# Substitutions in a minibinder against a DUF6455 protein

The target is a DUF6455 domain-containing protein from Alphaproteobacteria, possibly just one domain of it.

Target sequence: MRWIDRLNERAELMGRMMETIGALNAAPHGMLAASELRLAAHRCLNCRQAEECLSWLDTHAGGADAAPDLCPNAALFADWKTRL

Its binding site is mostly helical, with both nonpolar and charged side chains. The binder has 76 residues and three helices.

Starting design: QKKKRKKRYIEWFSANLEAFKRLLKKVSSSESSDDASEIIEAVREWLSAISSGEDDDEEAFRAYLKLLQVLIAFDD

At the start, binder helix 1 meets the target around A27 and M31, and helix 2 lies near target W3. Helix 3 crosses target L7, A11, M14, L37 and A41.

All structures and binding effects described here are computed, not measured. Each step makes substitutions in the best design so far and is compared with it. They carry forward only if the new design ranks better.

## Step 1: E38P + L65Y

Problem: Binder E38, in helix 2, forms a salt bridge with target R2 and touches I4. Binder L65, in helix 3, rests against target A11 and M14. What do proline and tyrosine do here?

Solution: The design ranks worse, and its position on the target cannot be modelled reliably. Proline may disrupt the helix, and tyrosine may be too large or polar for leucine's place. This step cannot separate the two.

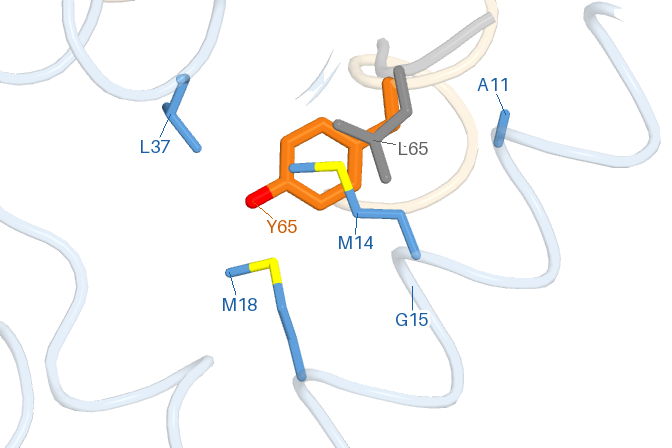
L65Y is shown with the old side chain in gray, the new one in orange, and target A11, M14, G15, M18 and L37 in blue. These views use one predicted model apiece and draw its polar contacts as dashes; the description keeps to bonds found in a majority of the models.

## Step 2: V70L

Problem: Binder V70, in helix 3, touches target L7. How does the longer leucine fare?

Solution: Computed binding goes up, and V70L is kept. Leucine reaches target W3 as well as L7, although binder D35 loses its hold on that tryptophan. The extra carbon probably helps bury more nonpolar surface.

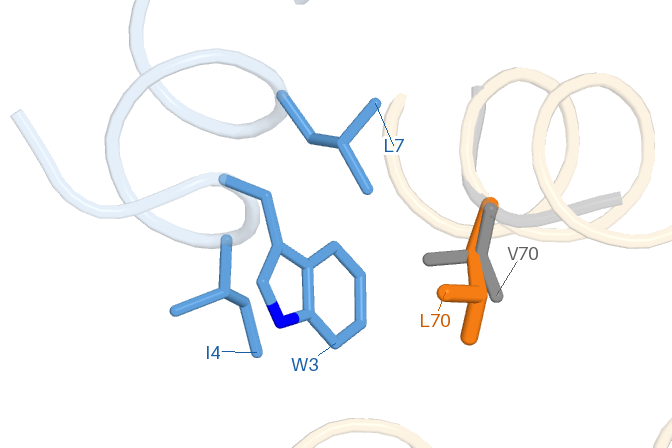
V70L is shown with target W3, I4 and L7.

## Step 3: Q69M

Problem: Binder Q69, in helix 3, lies against target R10 and hydrogen-bonds to the target backbone at A11 and A41. What follows when methionine replaces it?

Solution: Q69M is favored by the calculation and carries forward. Methionine nestles among target R10, A11, M14, A41 and C44. Filling this largely nonpolar pocket with a flexible, hydrophobic side chain seems to outweigh the lost hydrogen bonds.

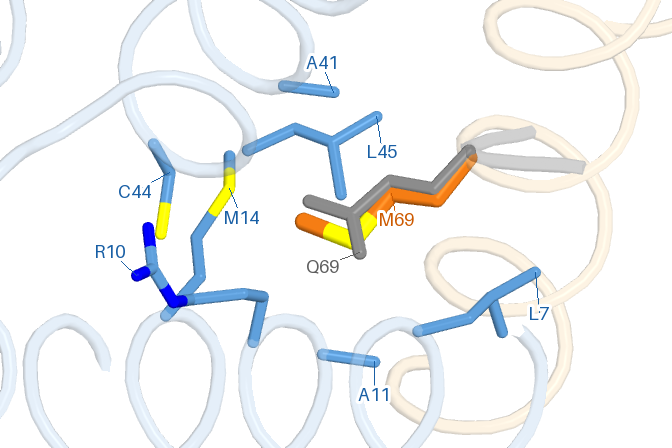
Q69M is shown among target L7, R10, A11, M14, A41, C44 and L45.

## Step 4: D57A

Problem: Binder D57, in helix 3, has no lasting contact with the target. Does removing its charge matter?

Solution: The ranking is about the same, so D57 stays. Alanine makes no lasting contact either, and the contacts that shift elsewhere bring no clear net effect.

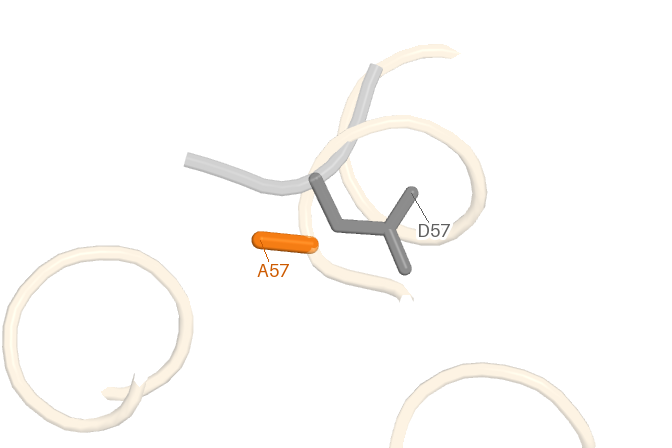
D57A is shown with no target residue near enough to draw.

## Step 5: E58A + F61L + R62V

Problem: In helix 3, binder E58 touches target L24 and the like-charged E19. Binder F61 meets target M18 and L24, while binder R62 touches target E12 and forms a salt bridge with E19. What do smaller, nonpolar residues do?

Solution: Computed binding hardly moves, and the set is dropped. Alanine keeps target L24, leucine keeps M18 and L24, and valine meets target A11 and E12. Relief from charge repulsion may offset the lost salt bridge.

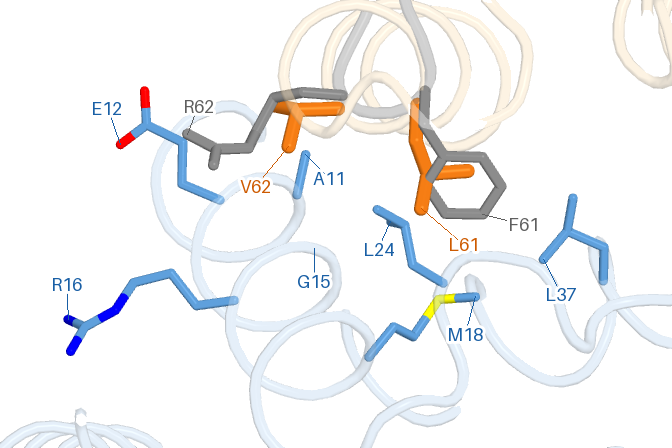
R62V and F61L are shown with target A11, E12, G15, R16, M18, L24 and L37.

## Step 6: F61Y

Problem: The ring of binder F61 sits against target M18 and L24. What does adding a hydroxyl do?

Solution: F61Y comes out behind in the prediction. Tyrosine retains target L24 but loses M18, and some helix 1 contacts disappear. A polar hydroxyl on a bulky ring plausibly suits this nonpolar patch poorly.

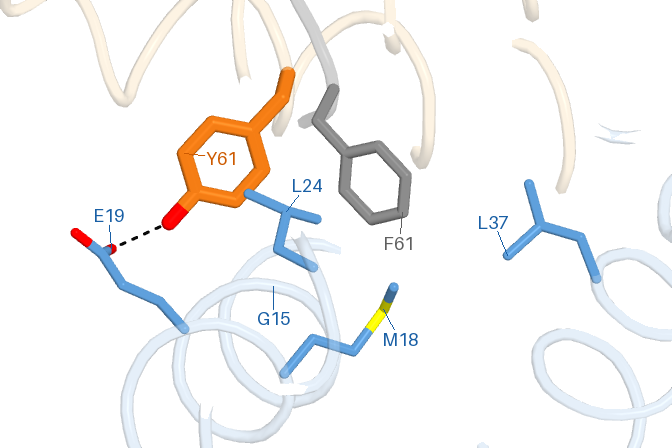
F61Y is shown with target G15, M18, E19, L24 and L37.

## Step 7: I39V

Problem: Binder I39, in helix 2, leans on target W3. How does valine, one carbon smaller, compare?

Solution: Computed binding goes down. Valine still touches target W3, so the contacts offer no clear explanation, though it may cover less of the ring.

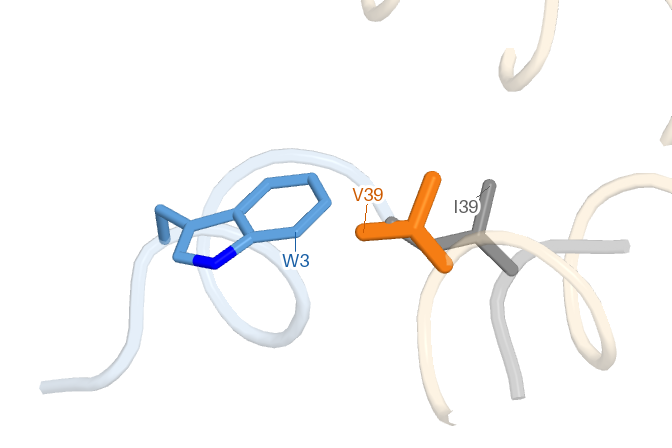
I39V is shown beside target W3.

## Step 8: K66Q

Problem: Binder K66, in helix 3, lies along target N8 and A11. What happens with uncharged glutamine?

Solution: The substitution is computed to be unfavorable. Glutamine keeps target A11 and gains a hydrogen bond to N8, but such a bond competes with water and may add little. Lysine's length or positive charge may be worth more.

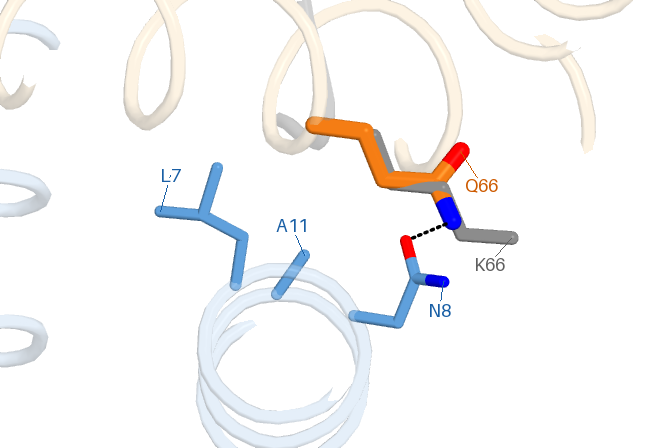
K66Q is shown with target L7, N8 and A11.

## Step 9: L70I

Problem: Binder L70 touches target W3 and L7. Does moving the branch in its side chain make a difference?

Solution: The designs rank about level, and leucine remains. Isoleucine touches the same residues plus target I4, suggesting that either shape can cover this patch.

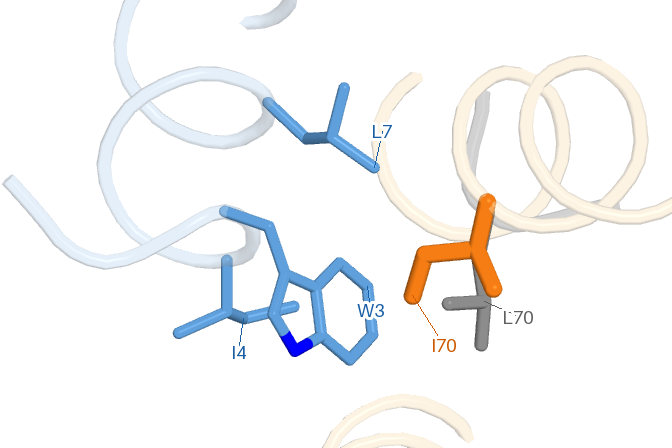
L70I is shown with target W3, I4 and L7.

## Step 10: E58A + L71S

Problem: Binder E58 lies against target E19 and L24. Farther along helix 3, binder L71 only grazes target R38. How do alanine and serine fare together?

Solution: The prediction is essentially unchanged, and neither is adopted. Alanine just brushes target E19, while serine hydrogen-bonds to target R38. Any gain may be offset elsewhere, as binder R8 loses its hydrogen bond to the backbone of target L24.

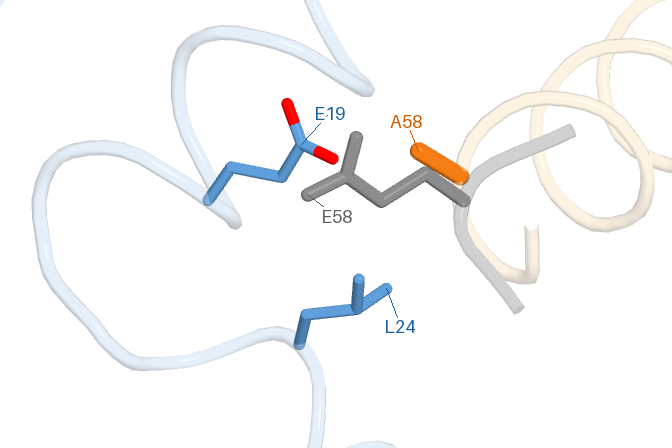
E58A is shown with target E19 and L24.

## Step 11: D57A + E58A

Problem: Binder D57 has no regular target partner, and its neighbor E58 meets target E19 and L24. What if both acids become alanine?

Solution: The pair is disfavored by the calculation. Binder A57 stays off the target and A58 scarcely reaches target L24. The like-charge pairing is gone, but helix 1 loses contacts with target L24, G30 and M31, which may cost more than the relief gains.

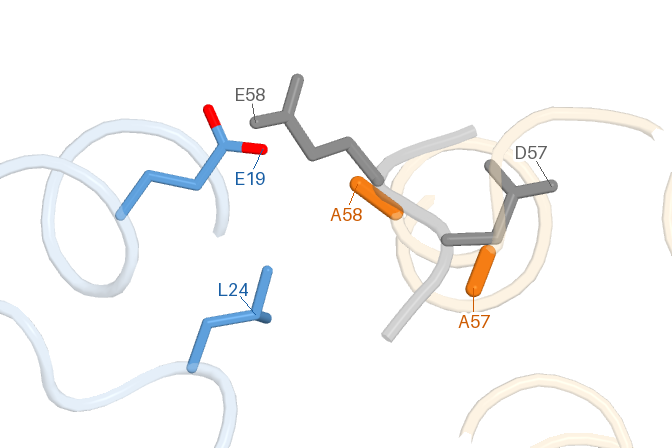
E58A and D57A are shown with target E19 and L24.

## Step 12: Y64L + L71S

Problem: In helix 3, binder Y64 rests on target L37, and binder L71 skims target R38. What comes of leucine and serine in their places?

Solution: This design ranks better, and both substitutions are kept. Leucine has no persistent target contact, while serine again hydrogen-bonds to target R38. Since L71S brings no net gain alongside E58A, removing the bulky tyrosine may help the helices settle, but neither substitution is tested alone.

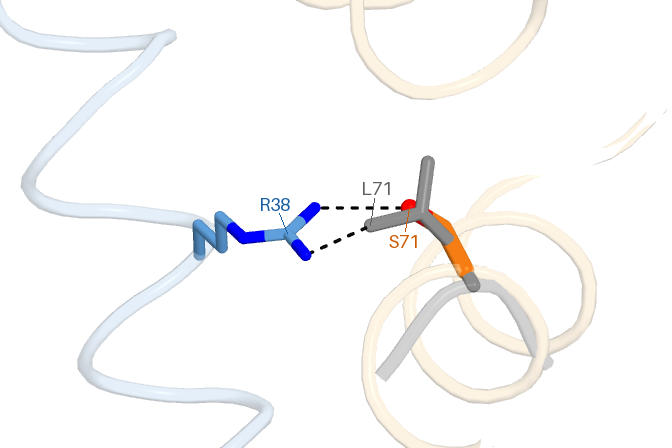
L71S is shown beside target R38.

## Step 13: D34E + F61L

Problem: Binder D34, in helix 2, has no stable target contact. Binder F61 now touches target G15, M18 and L24. What do a longer acid and a smaller hydrophobic residue do?

Solution: The pair comes out ahead in the prediction and carries forward. Glutamate also lacks a stable partner, and leucine keeps target G15 and L24. Binder W12 takes up target M18, while binder A15 and N16 reach target A34. Helix 1 may therefore sit more snugly, though the credit cannot be divided.

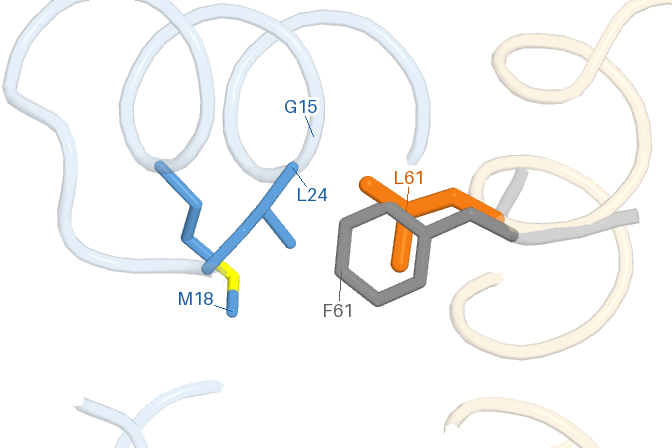
F61L is shown with target G15, M18 and L24.

## Step 14: R22E

Problem: Binder R22, in helix 1, sits near target R38, which is also positive. What does reversing its charge do?

Solution: Computed binding stays about the same, so R22 remains. Glutamate forms no lasting contact, suggesting that this position is too peripheral for its charge to matter much.

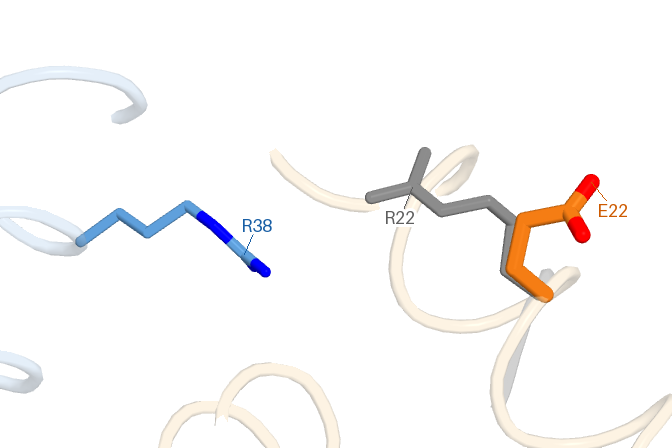
R22E is shown with target R38.

## Step 15: N16M + A19I + D35E

Problem: In helix 1, binder N16 touches target A34 and binder A19 grazes target R38. In helix 2, binder D35 rests against target W3. How do longer side chains fare?

Solution: The calculation favors the set, and all three are kept. Methionine holds target A34, while isoleucine and glutamate only brush target R38 and W3, respectively. Binder E34 gains a hydrogen bond to target W3, and binder S71 loses its bond to target R38. A more hydrophobic helix 1 face or the new bond could contribute, but no substitution is isolated.

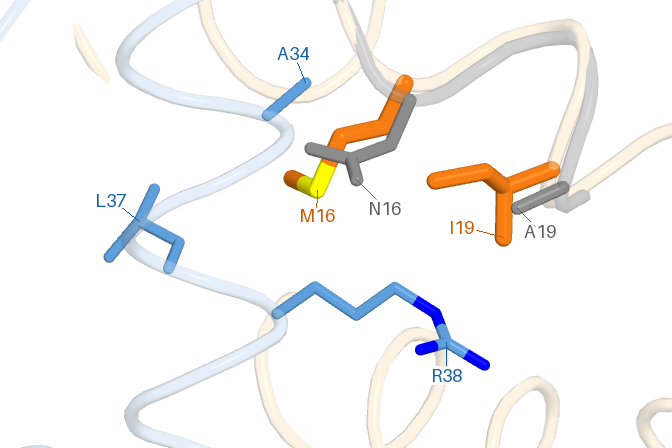
N16M and A19I are shown with target A34, L37 and R38.

## Step 16: E35K

Problem: Binder E35 makes only glancing contact with target W3. What changes with a positive lysine?

Solution: The ranking holds roughly steady, and E35 stays. Lysine's contact with target W3 is just as faint, so the sign of the charge seems unimportant here.

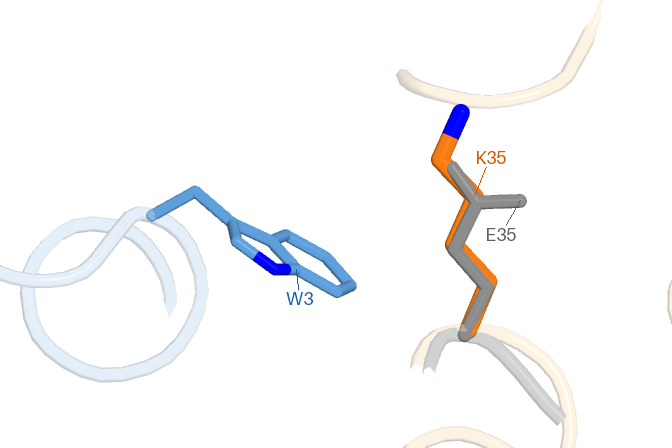
E35K is shown beside target W3.

## Step 17: L65Q

Problem: Binder L65 sits against target A11 and M14. How does glutamine, similar in size but polar, compare?

Solution: The design ranks far worse, and the calculation finds no reliable bound arrangement. Burying an amide against nonpolar residues is probably costly. The tyrosine in step 1 fits the same reading, though it comes with a second substitution.

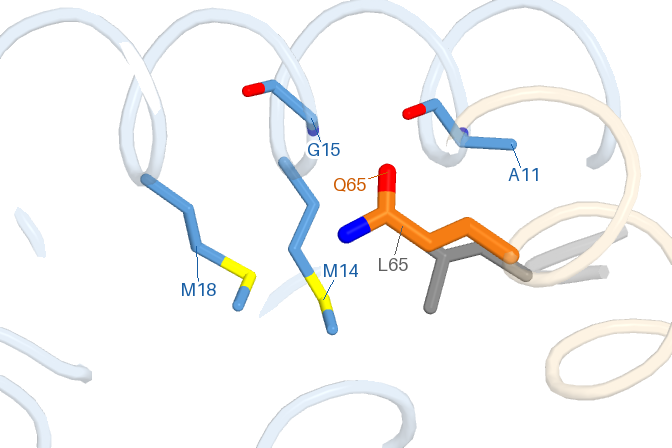
L65Q is shown with target A11, M14, G15 and M18.

## The best design overall

The design from step 15 ranks far better than the start, and its interface is predicted with confidence. It carries N16M + A19I + D34E + D35E + F61L + Y64L + Q69M + V70L + L71S.

Final design: QKKKRKKRYIEWFSAMLEIFKRLLKKVSSSESSEEASEIIEAVREWLSAISSGEDDDEEALRALLKLLMLSIAFDD

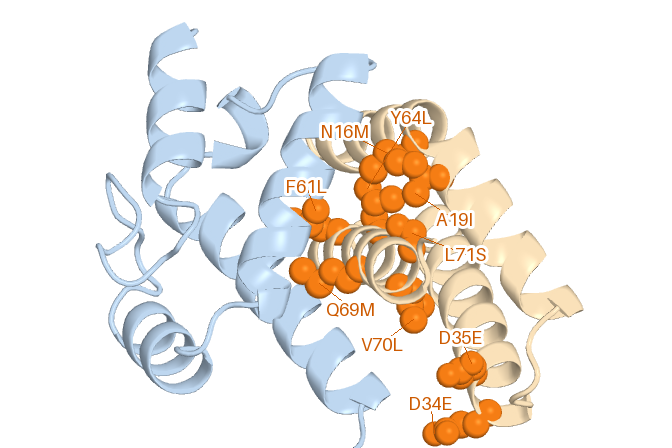
The final complex is shown with the target in pale blue, the binder in pale orange, and side chains that differ from the start as orange spheres.

## What this target wants from a binder

The predictions favor a hydrophobic face on helix 3. Binder L65 covers target A11 and M14, and binder M69 fills the pocket running from target L7 to C44 and L45. At position 70, leucine or isoleucine covers target W3 and L7. Binder L68 and I72 extend this face around target A41, although neither is varied.

Around that core, the calculation prefers isoleucine to valine at binder position 39, lysine to glutamine at 66, and leucine or phenylalanine at 61. Y64L + L71S, D34E + F61L and N16M + A19I + D35E are supported only as groups. In the final model, binder W12 rests on target L24, A27 and L37. Salt bridges line the rim, joining binder E34 and E38 to target R2, binder R5 to target E19, and binder D75 to target R38.

The predictions argue most strongly against polar glutamine at binder position 65. They also disfavor tyrosine at 61, E38P + L65Y, and removing the acids at 57 and 58 together. Charge reversals at 22 and 35 change little, and a new hydrogen bond does not assure a gain. The clearest single improvements in computed binding come from fitting nonpolar side chains to the target's nonpolar surface.